# Editing a minibinder against a DUF3368 domain-containing protein

The target, a DUF3368 domain-containing protein: MSRPRLRTVVADTSALVSLAVPRADAAYDTDTAPDPLQYLLTSCDVAVPPEVVAELRDMAQYQDIHGAAAANVLAARTHYTVDDPYERGDTPESRPTFGLDDGETDGIVLANALDVDGFLTDEFGGTNFALIHAVLQGPRIVPTPRLLCDYARNDHMTHEEARTLIETISPHRSWENSPYAAQLLALLE

The starting binder, 63 residues long: SYFEELLEIVRKKFRRLKKLKKNGKDTKRIRRQLKRVSPRFLKAWIALDIEELRDNDDGERRR

Backbone model:
């Protein structure tokens, strides 16, 4: 057992949208190639705070690939739990100040309170990434390109399928200049 | 470890930022310090994360 399996996760808006891009991309065929959002939602217990749903609803009003991806996440609503971190009695009564946006803050409070295995976020650059590490109290931070690499390493998809997914998502998430994404692609061969 | 040292530096600066904000004090210097350490933190985290993957990939294992 080289790595604990992710059984429980909290996901923020950025990660869910990234995973929903392939189904929203007309050039990607989920009938013959993996659908990573579907795989996540069927292999993990996924929770999100209400602010993430509100962000997805705002995004879904735009007529671009991010709007289509957000709509796909909303359509899958019955496959994840919406859990309000401020109605739990074991959390702060209101949103704390972390210097992060509201969805990220609520996701972290929820992830800490639920003691989940992973916090899924694509905020893997700049000061925000360091702040997430500073305030998260146990869950592992799992960016989408790492999650896809883990899926390939654990035989949930081929290395080529995972590379194709990262390359499909990358232009829509600005990963082209990411040293992290480049190193993960190299490990997938 | 180097990553843990950087994480403790980030946590200390974040706590100081929160205290300054709560007291209505100037946060410019501490925000600059966080901005300066964040690239080193990211680089250290990437190196640790990638090394974990390399250690788990021995070419003959199926998981």
């Amino acid at each position: 057992m080289s790595r604990p399996r992710l059984r429980t996760v909290v996901a923020d808006t950025s990660a869910l949208v990234s995973l929903a891009v392939p189904r929203a991309d007309a050039a990607y065929d989920t009938d013959t190639a993996p659908d990573p959002l579907q795989y996540l939602l069927t292999s993990c217990d996924v929770a999100v705070p209400p602010e993430v749903v509100a962000e997805l609803r705002d995004m879904a009003q735009y007529q671009d690939i991010h709007g289509a991806a957000a709509a796909n996440v909303l359509a899958a609503r019955t496959h994840y739990t919406v859990d309000d971190p401020y109605e739990r009695g074991d959390t702060p009564e209101s949103r704390p100040t972390f210097g992060l946006d509201d969805g990220e803050t609520d996701g972290i409070v929820l992830a800490n309170a639920l003691d989940v295995d992973g916090f899924l976020t694509d905020e893997f650059g700049g000061t925000n990434f360091a702040l997430i590490h500073a305030v998260l109290q146990g869950p592992r931070i799992v960016p989408t390109p790492r999650l896809l690499c883990d899926y390939a390493r654990n035989d949930h998809m081929t290395h080529e399928e995972a590379r194709t997914l990262i390359e499909t998502i990358s232009p829509h998430r600005s990963w082209e200049n990411s040293p992290y994404a480049a190193q993960l692609l190299a490990l997938l061969e | 470890s180097y990553f843990e040292e950087l994480l403790e530096i980030v946590r200390k600066k974040f706590r100081r930022l929160k205290k300054l904000k709560k007291n209505g004090k100037d946060t410019k210097r501490i925000r600059r310090q966080l901005k300066r350490v964040s690239p080193r933190f990211l680089k250290a985290w990437i190196a640790l994360d990638i090394e974990e993957l390399r250690d788990n990939d021995d070419g003959e294992r199926r998981r």

The binder's first helix lies against target F98 and residues from A130 to V135. Its second runs from target F129 and H133, past Y180 and L187, to the positively charged R3, R146 and R153. All structures and binding outcomes here are computed, not measured.

## L42T and D58N

Binder L42, in helix 2, rests on target F129, while loop residue D58 has no stable contact. Do L42T and D58N leave affinity unchanged?

Result: No, predicted affinity increases, and both edits carry forward.

The smaller T42 still meets F129, N58 stays free, and binder L53 loses a backbone hydrogen bond to target R153. These contacts do not explain the gain.

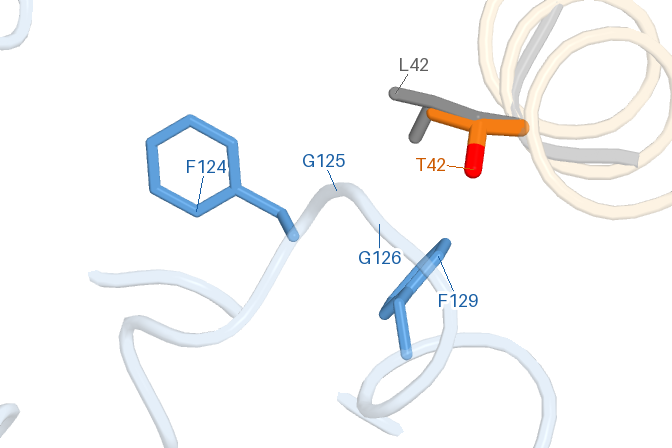
L42T near target F124, G125, G126 and F129, with the old side chain gray, the new one orange and target residues blue. Throughout, dashed lines are the polar contacts of just the one model drawn; the discussion ignores those that don't recur across predictions.

## L7I and V10I

In helix 1, binder L7 touches target H133 and V10 touches target A130. What would you expect L7I and V10I to do to binding?

Result: Probably weaken it greatly, according to the prediction.

I10 keeps A130, but I7 loses H133. Isoleucine's different branching may fit poorly at 7, or its extra bulk may crowd position 10.

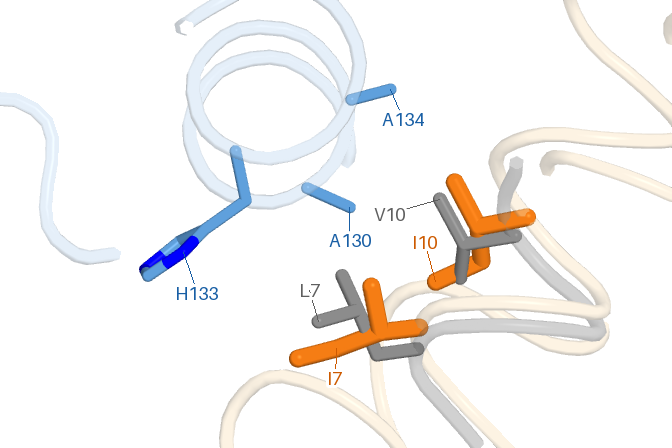
V10I and L7I beside target A130, H133 and A134.

## I46M, I50Q and R61E

In helix 2, binder I46 and I50 share target Y180, and I50 also meets Q183, L184 and L187. Binder R61 is a free loop residue. Do I46M, I50Q and R61E make a better binder?

Result: No, predicted binding is about the same, so the edits are set aside.

M46 adds target P179 and Q183, while Q50 keeps only Q183. Gains and losses may cancel.

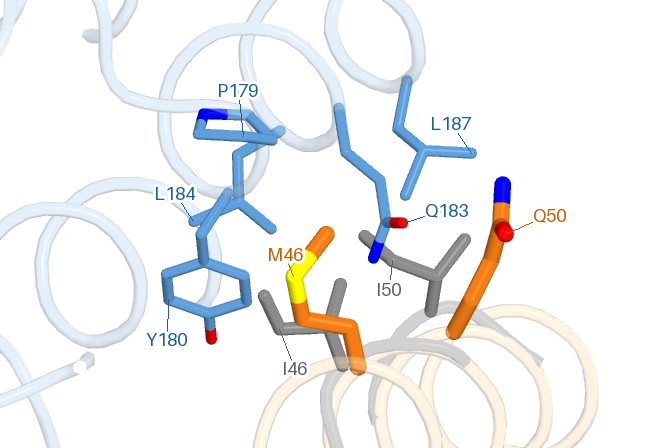
I50Q and I46M with target P179, Y180, Q183, L184 and L187.

## I46V, E52D and N56R

Along helix 2, binder I46 touches target Y180, E52 forms a salt bridge with target R3, and N56 leans on target R153. Is the binder improved by I46V, E52D and N56R?

Result: It appears not; modelled binding hardly changes.

V46 retains Y180, and D52 pairs with both R3 and R146. R56 sits near target R140, R146 and R153, where repulsion may offset the added bridge.

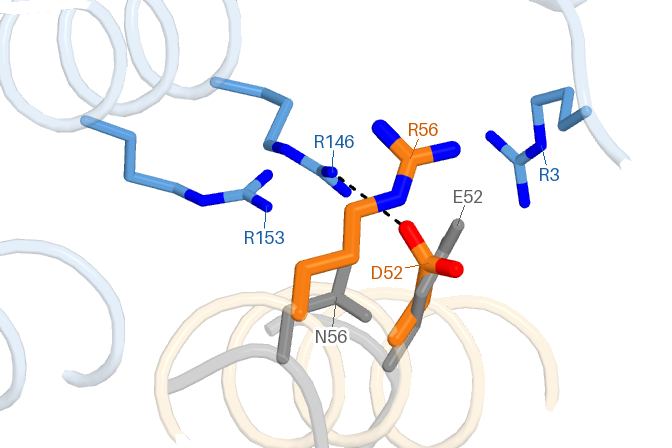
E52D and N56R among target R3, R146 and R153.

## K18Q, D57G and R62L

Binder K18, in helix 1, has no lasting partner. D57 in helix 2 grazes target R153, and loop residue R62 touches target S2. What is the binding consequence of K18Q, D57G and R62L?

Result: Enhanced predicted binding. This mutant becomes the best design so far.

Q18 hydrogen-bonds to the backbone of target T97, G57 still grazes R153, and L62 leaves S2. Binder D49 gains a backbone hydrogen bond to target R146, and L53 reaches target C149. Q18 may anchor helix 1, but no edit can be credited alone.

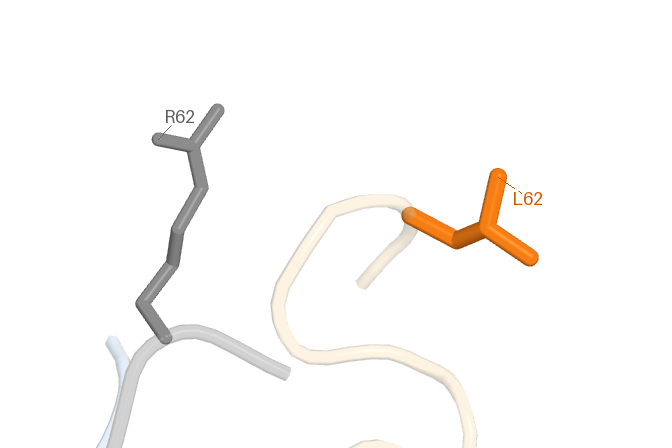
R62L, with the old binder laid onto the new pose and no target residue close enough to draw.

## L53I and N56G

Binder L53, in helix 2, nestles among target R146, C149, R153 and L187, while N56 brushes target S2 and R153. Do L53I and N56G leave affinity intact?

Result: Yes, predicted affinity is intact, though without a gain the edits are not kept.

I53 loses C149 and its backbone hydrogen bond to R153. New backbone bonds from binder G56, G57 and N58 to target R3, R153 and R140 may compensate.

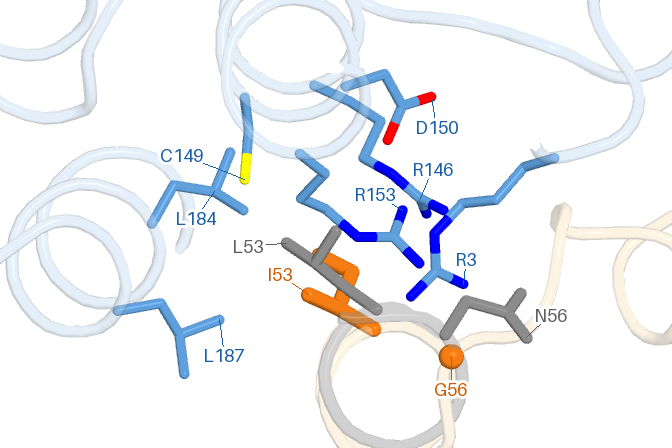
L53I and N56G near target R3, R146, C149, R153 and L187.

## V10F and R11I

In helix 1, binder V10 and R11 sit against target A130 and A134, respectively. What should V10F and R11I do to binding strength, if anything?

Result: They are predicted to weaken it sharply.

F10 spreads across target A130, L131 and A134, and I11 keeps A134, but binder F14 loses it. Alanines let a helix approach closely, so a large ring may disturb the fit. Losing the arginine could also matter.

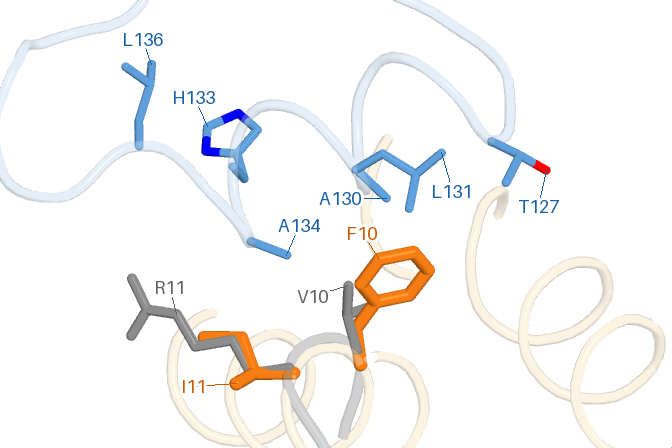
V10F and R11I facing target A130, L131, H133 and A134.

## D49S, L53I and N56G

Binder D49, in helix 2, forms a salt bridge with target R146 and a hydrogen bond with Y180. L53 lies in its pocket by target C149, and N56 skims target S2 and R153. Do D49S, L53I and N56G make a better binder?

Result: No, it is computed to be much the same.

S49 hydrogen-bonds to R146 and Y180, I53 loses C149, and G56 skims only R153. Since L53I with N56G is also neutral, serine's hydroxyl seems an adequate substitute for the charge.

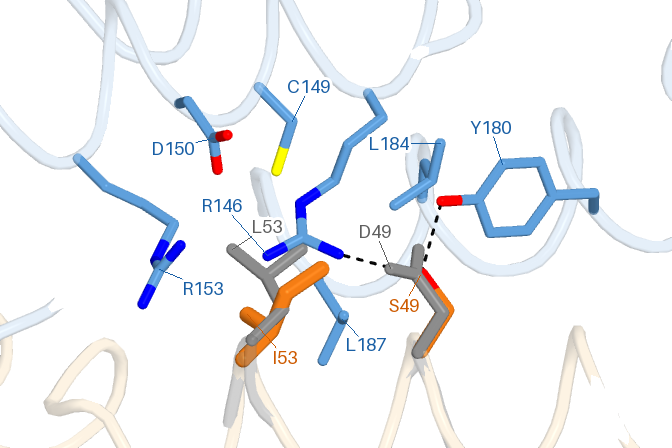
L53I and D49S with target R146, C149, R153, Y180 and L187.

## D49N, I50F and L53F

Binder D49 holds target R146 and Y180, I50 covers target Y180, Q183, L184 and L187, and L53 fills the neighbouring pocket. Is the binder improved by D49N, I50F and L53F?

Result: It appears not; predicted binding worsens.

N49 keeps the hydrogen bonds without the salt bridge, F50 loses Y180 and L184, and F53 retains leucine's partners. The S49 and Q50 mutants tolerate similar losses, so the cost may come from combining them or from accommodating two nearby rings.

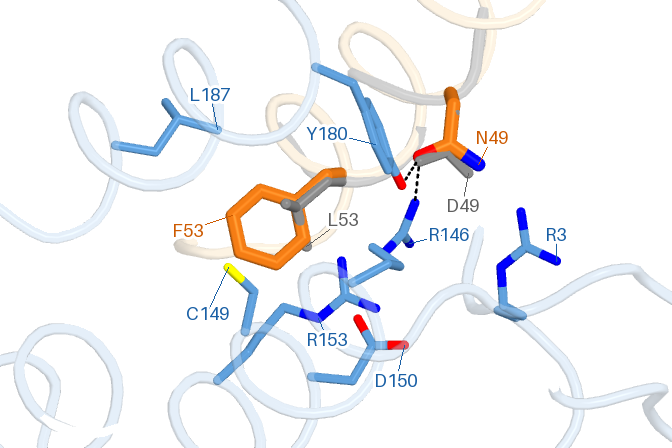
L53F and D49N beside target R146, C149, R153, Y180 and L187.

## K35R, E52N and N56A

Binder K35, in helix 2, just reaches target T127. E52 pairs with target R3, and N56 brushes target S2 and R153. How would you sum up the effect of K35R, E52N and N56A?

Result: Essentially unaltered binding in the model.

R35 stays marginal, while N52 and A56 make no stable contact. The salt bridge to R3 therefore looks dispensable.

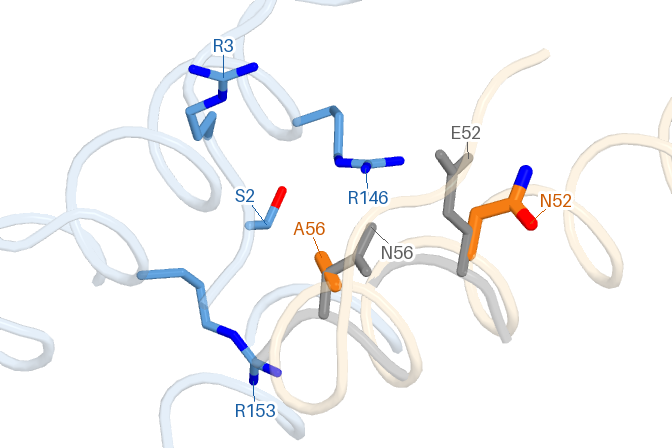
N56A and E52N near target S2, R3, R146 and R153.

## K35N, W45F and L53Y

Binder K35 grazes target T127, and L53 occupies its pocket. Between them, W45 lies against target F129, H133, P143 and Y180. Do K35N, W45F and L53Y preserve affinity?

Result: Yes, expected affinity holds.

F45 loses P143, but N35 hydrogen-bonds to T127 and Y53 to the backbone of target C149. These bonds may make up for the smaller ring at 45.

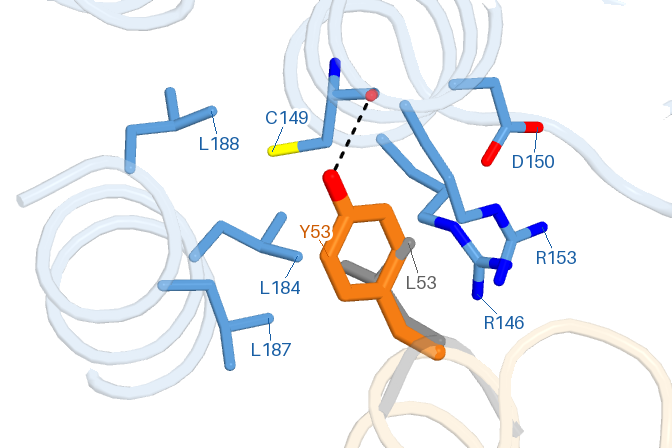
L53Y among target R146, C149, D150, R153 and L187.

## S38A, L53A and N56G

Binder S38, in helix 2, lightly touches target G126, T127 and A130. L53 contacts target R146, C149, R153 and L187, and N56 skims target S2 and R153. What would you expect from S38A, L53A and N56G?

Result: Probably nothing; predicted binding stays level.

A38 and G56 remain peripheral. A53 keeps only R146 and the backbone bond to R153, suggesting that this pocket need not be filled.

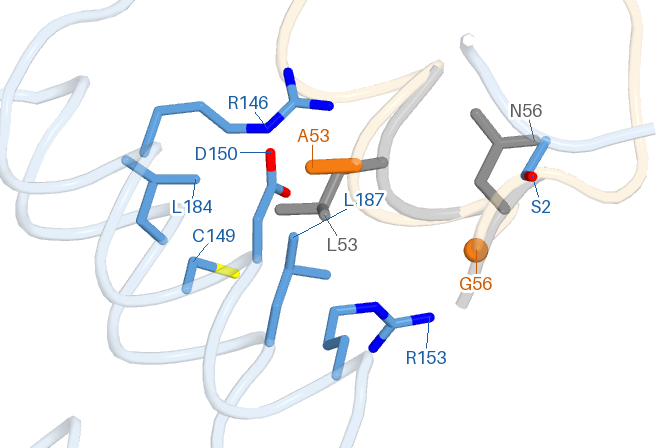
L53A and N56G with target S2, R146, C149, R153 and L187.

## R29K, S38A and N56G

Binder R29, early in helix 2, has no regular partner. S38 skirts target G126, T127 and A130, and N56 brushes target S2 and R153. Do R29K, S38A and N56G make a better binder?

Result: No, the prediction is about the same.

K29 stays free, A38 settles on G126, and G56 grazes R153. Binder E52 gains a salt bridge to R153, but these edge contacts seem to count for little.

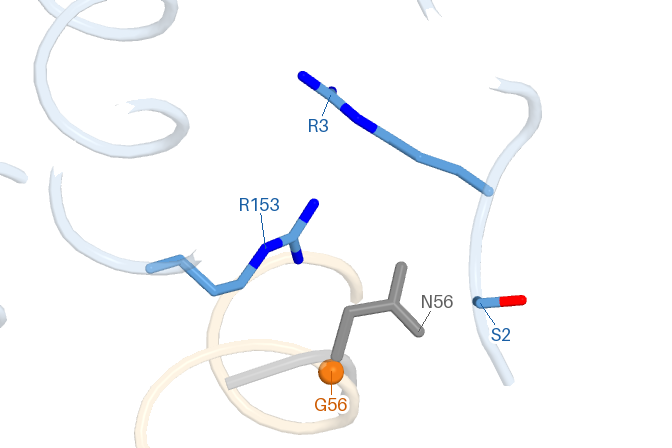
N56G near target S2, R3 and R153.

## E52K, L53R and N56Q

Binder E52 pairs with target R3, L53 lies against target R146 and R153 in its pocket, and N56 just reaches target S2 and R153. Is the binder improved by E52K, L53R and N56Q?

Result: It appears not; computed binding worsens.

K52 loses R3, which Q56 now touches. R53 forms a salt bridge with target D150 but sits close to R3 and R146. Other mutants tolerate losing E52 or L53, so repulsion from the added positive charges is a likely cause.

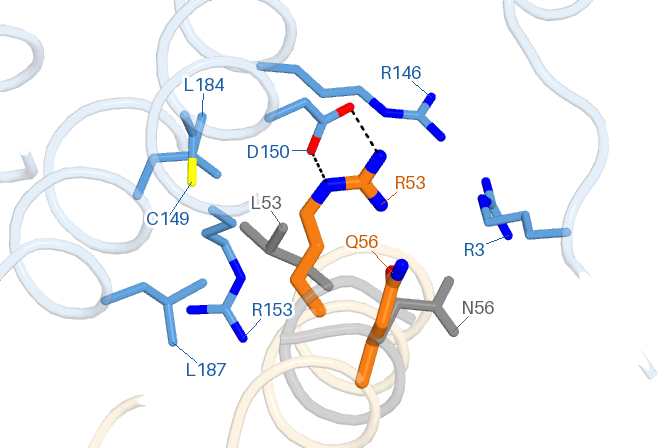
L53R and N56Q among target R3, R146, D150 and R153.

## T27K and L53I

Binder T27 sits in a loop with no stable target contact, while L53 meets target R146, C149, R153 and L187. What is the binding consequence of T27K and L53I?

Result: Practically unaltered predicted binding.

K27 stays free, and I53 again gives up C149, a contact that appears optional.

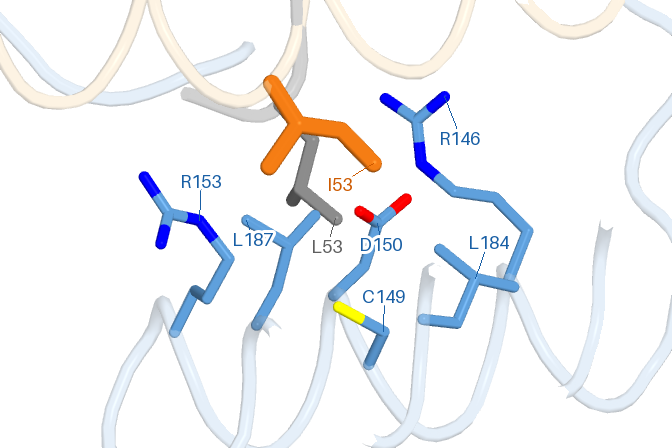
L53I beside target R146, C149, R153 and L187.

## What this target wants

The best design overall carries K18Q, L42T, D57G, D58N and R62L, and is predicted to bind better than the start.

Its sequence: SYFEELLEIVRKKFRRLQKLKKNGKDTKRIRRQLKRVSPRFTKAWIALDIEELRDNGNGERLR

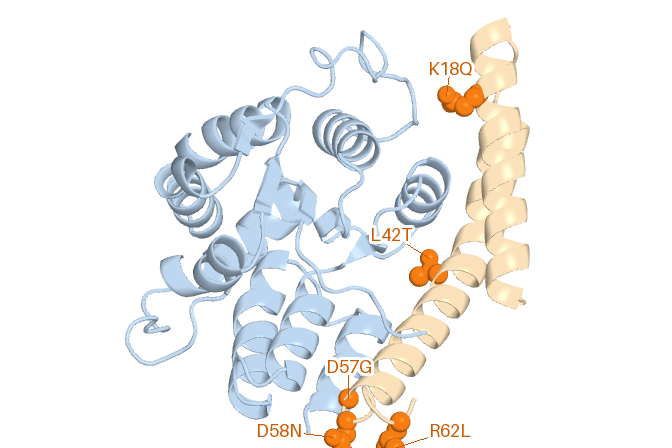
The final complex, with the target pale blue, the binder pale orange and side chains that differ from the start as orange spheres.

In binder helix 1, the predictions favor keeping L7, V10 and R11 against target H133, A130 and A134. Both mutants that enlarge V10 fare far worse, although each also changes a neighbour. Binder F14 covers the adjoining hydrophobic patch and F41 meets target F129, A130 and H133, though neither is tested by an edit. Polar Q18 and small T42 belong to favored combinations, with their individual contributions unknown.

In helix 2, the modelled interface rests on an aromatic residue at 45, nonpolar side chains at 46 and 50 near target Y180, and a hydrogen-bonding residue at 49, aspartate or serine, for target R146 and Y180. Glutamine at 50 is tolerated alongside M46, and position 53 accepts uncharged residues from alanine to tyrosine.

The predictions argue against reshaping the close fit around binder V10, combining D49N with phenylalanines at 50 and 53, and placing positive charges at both 52 and 53, next to the target's arginines.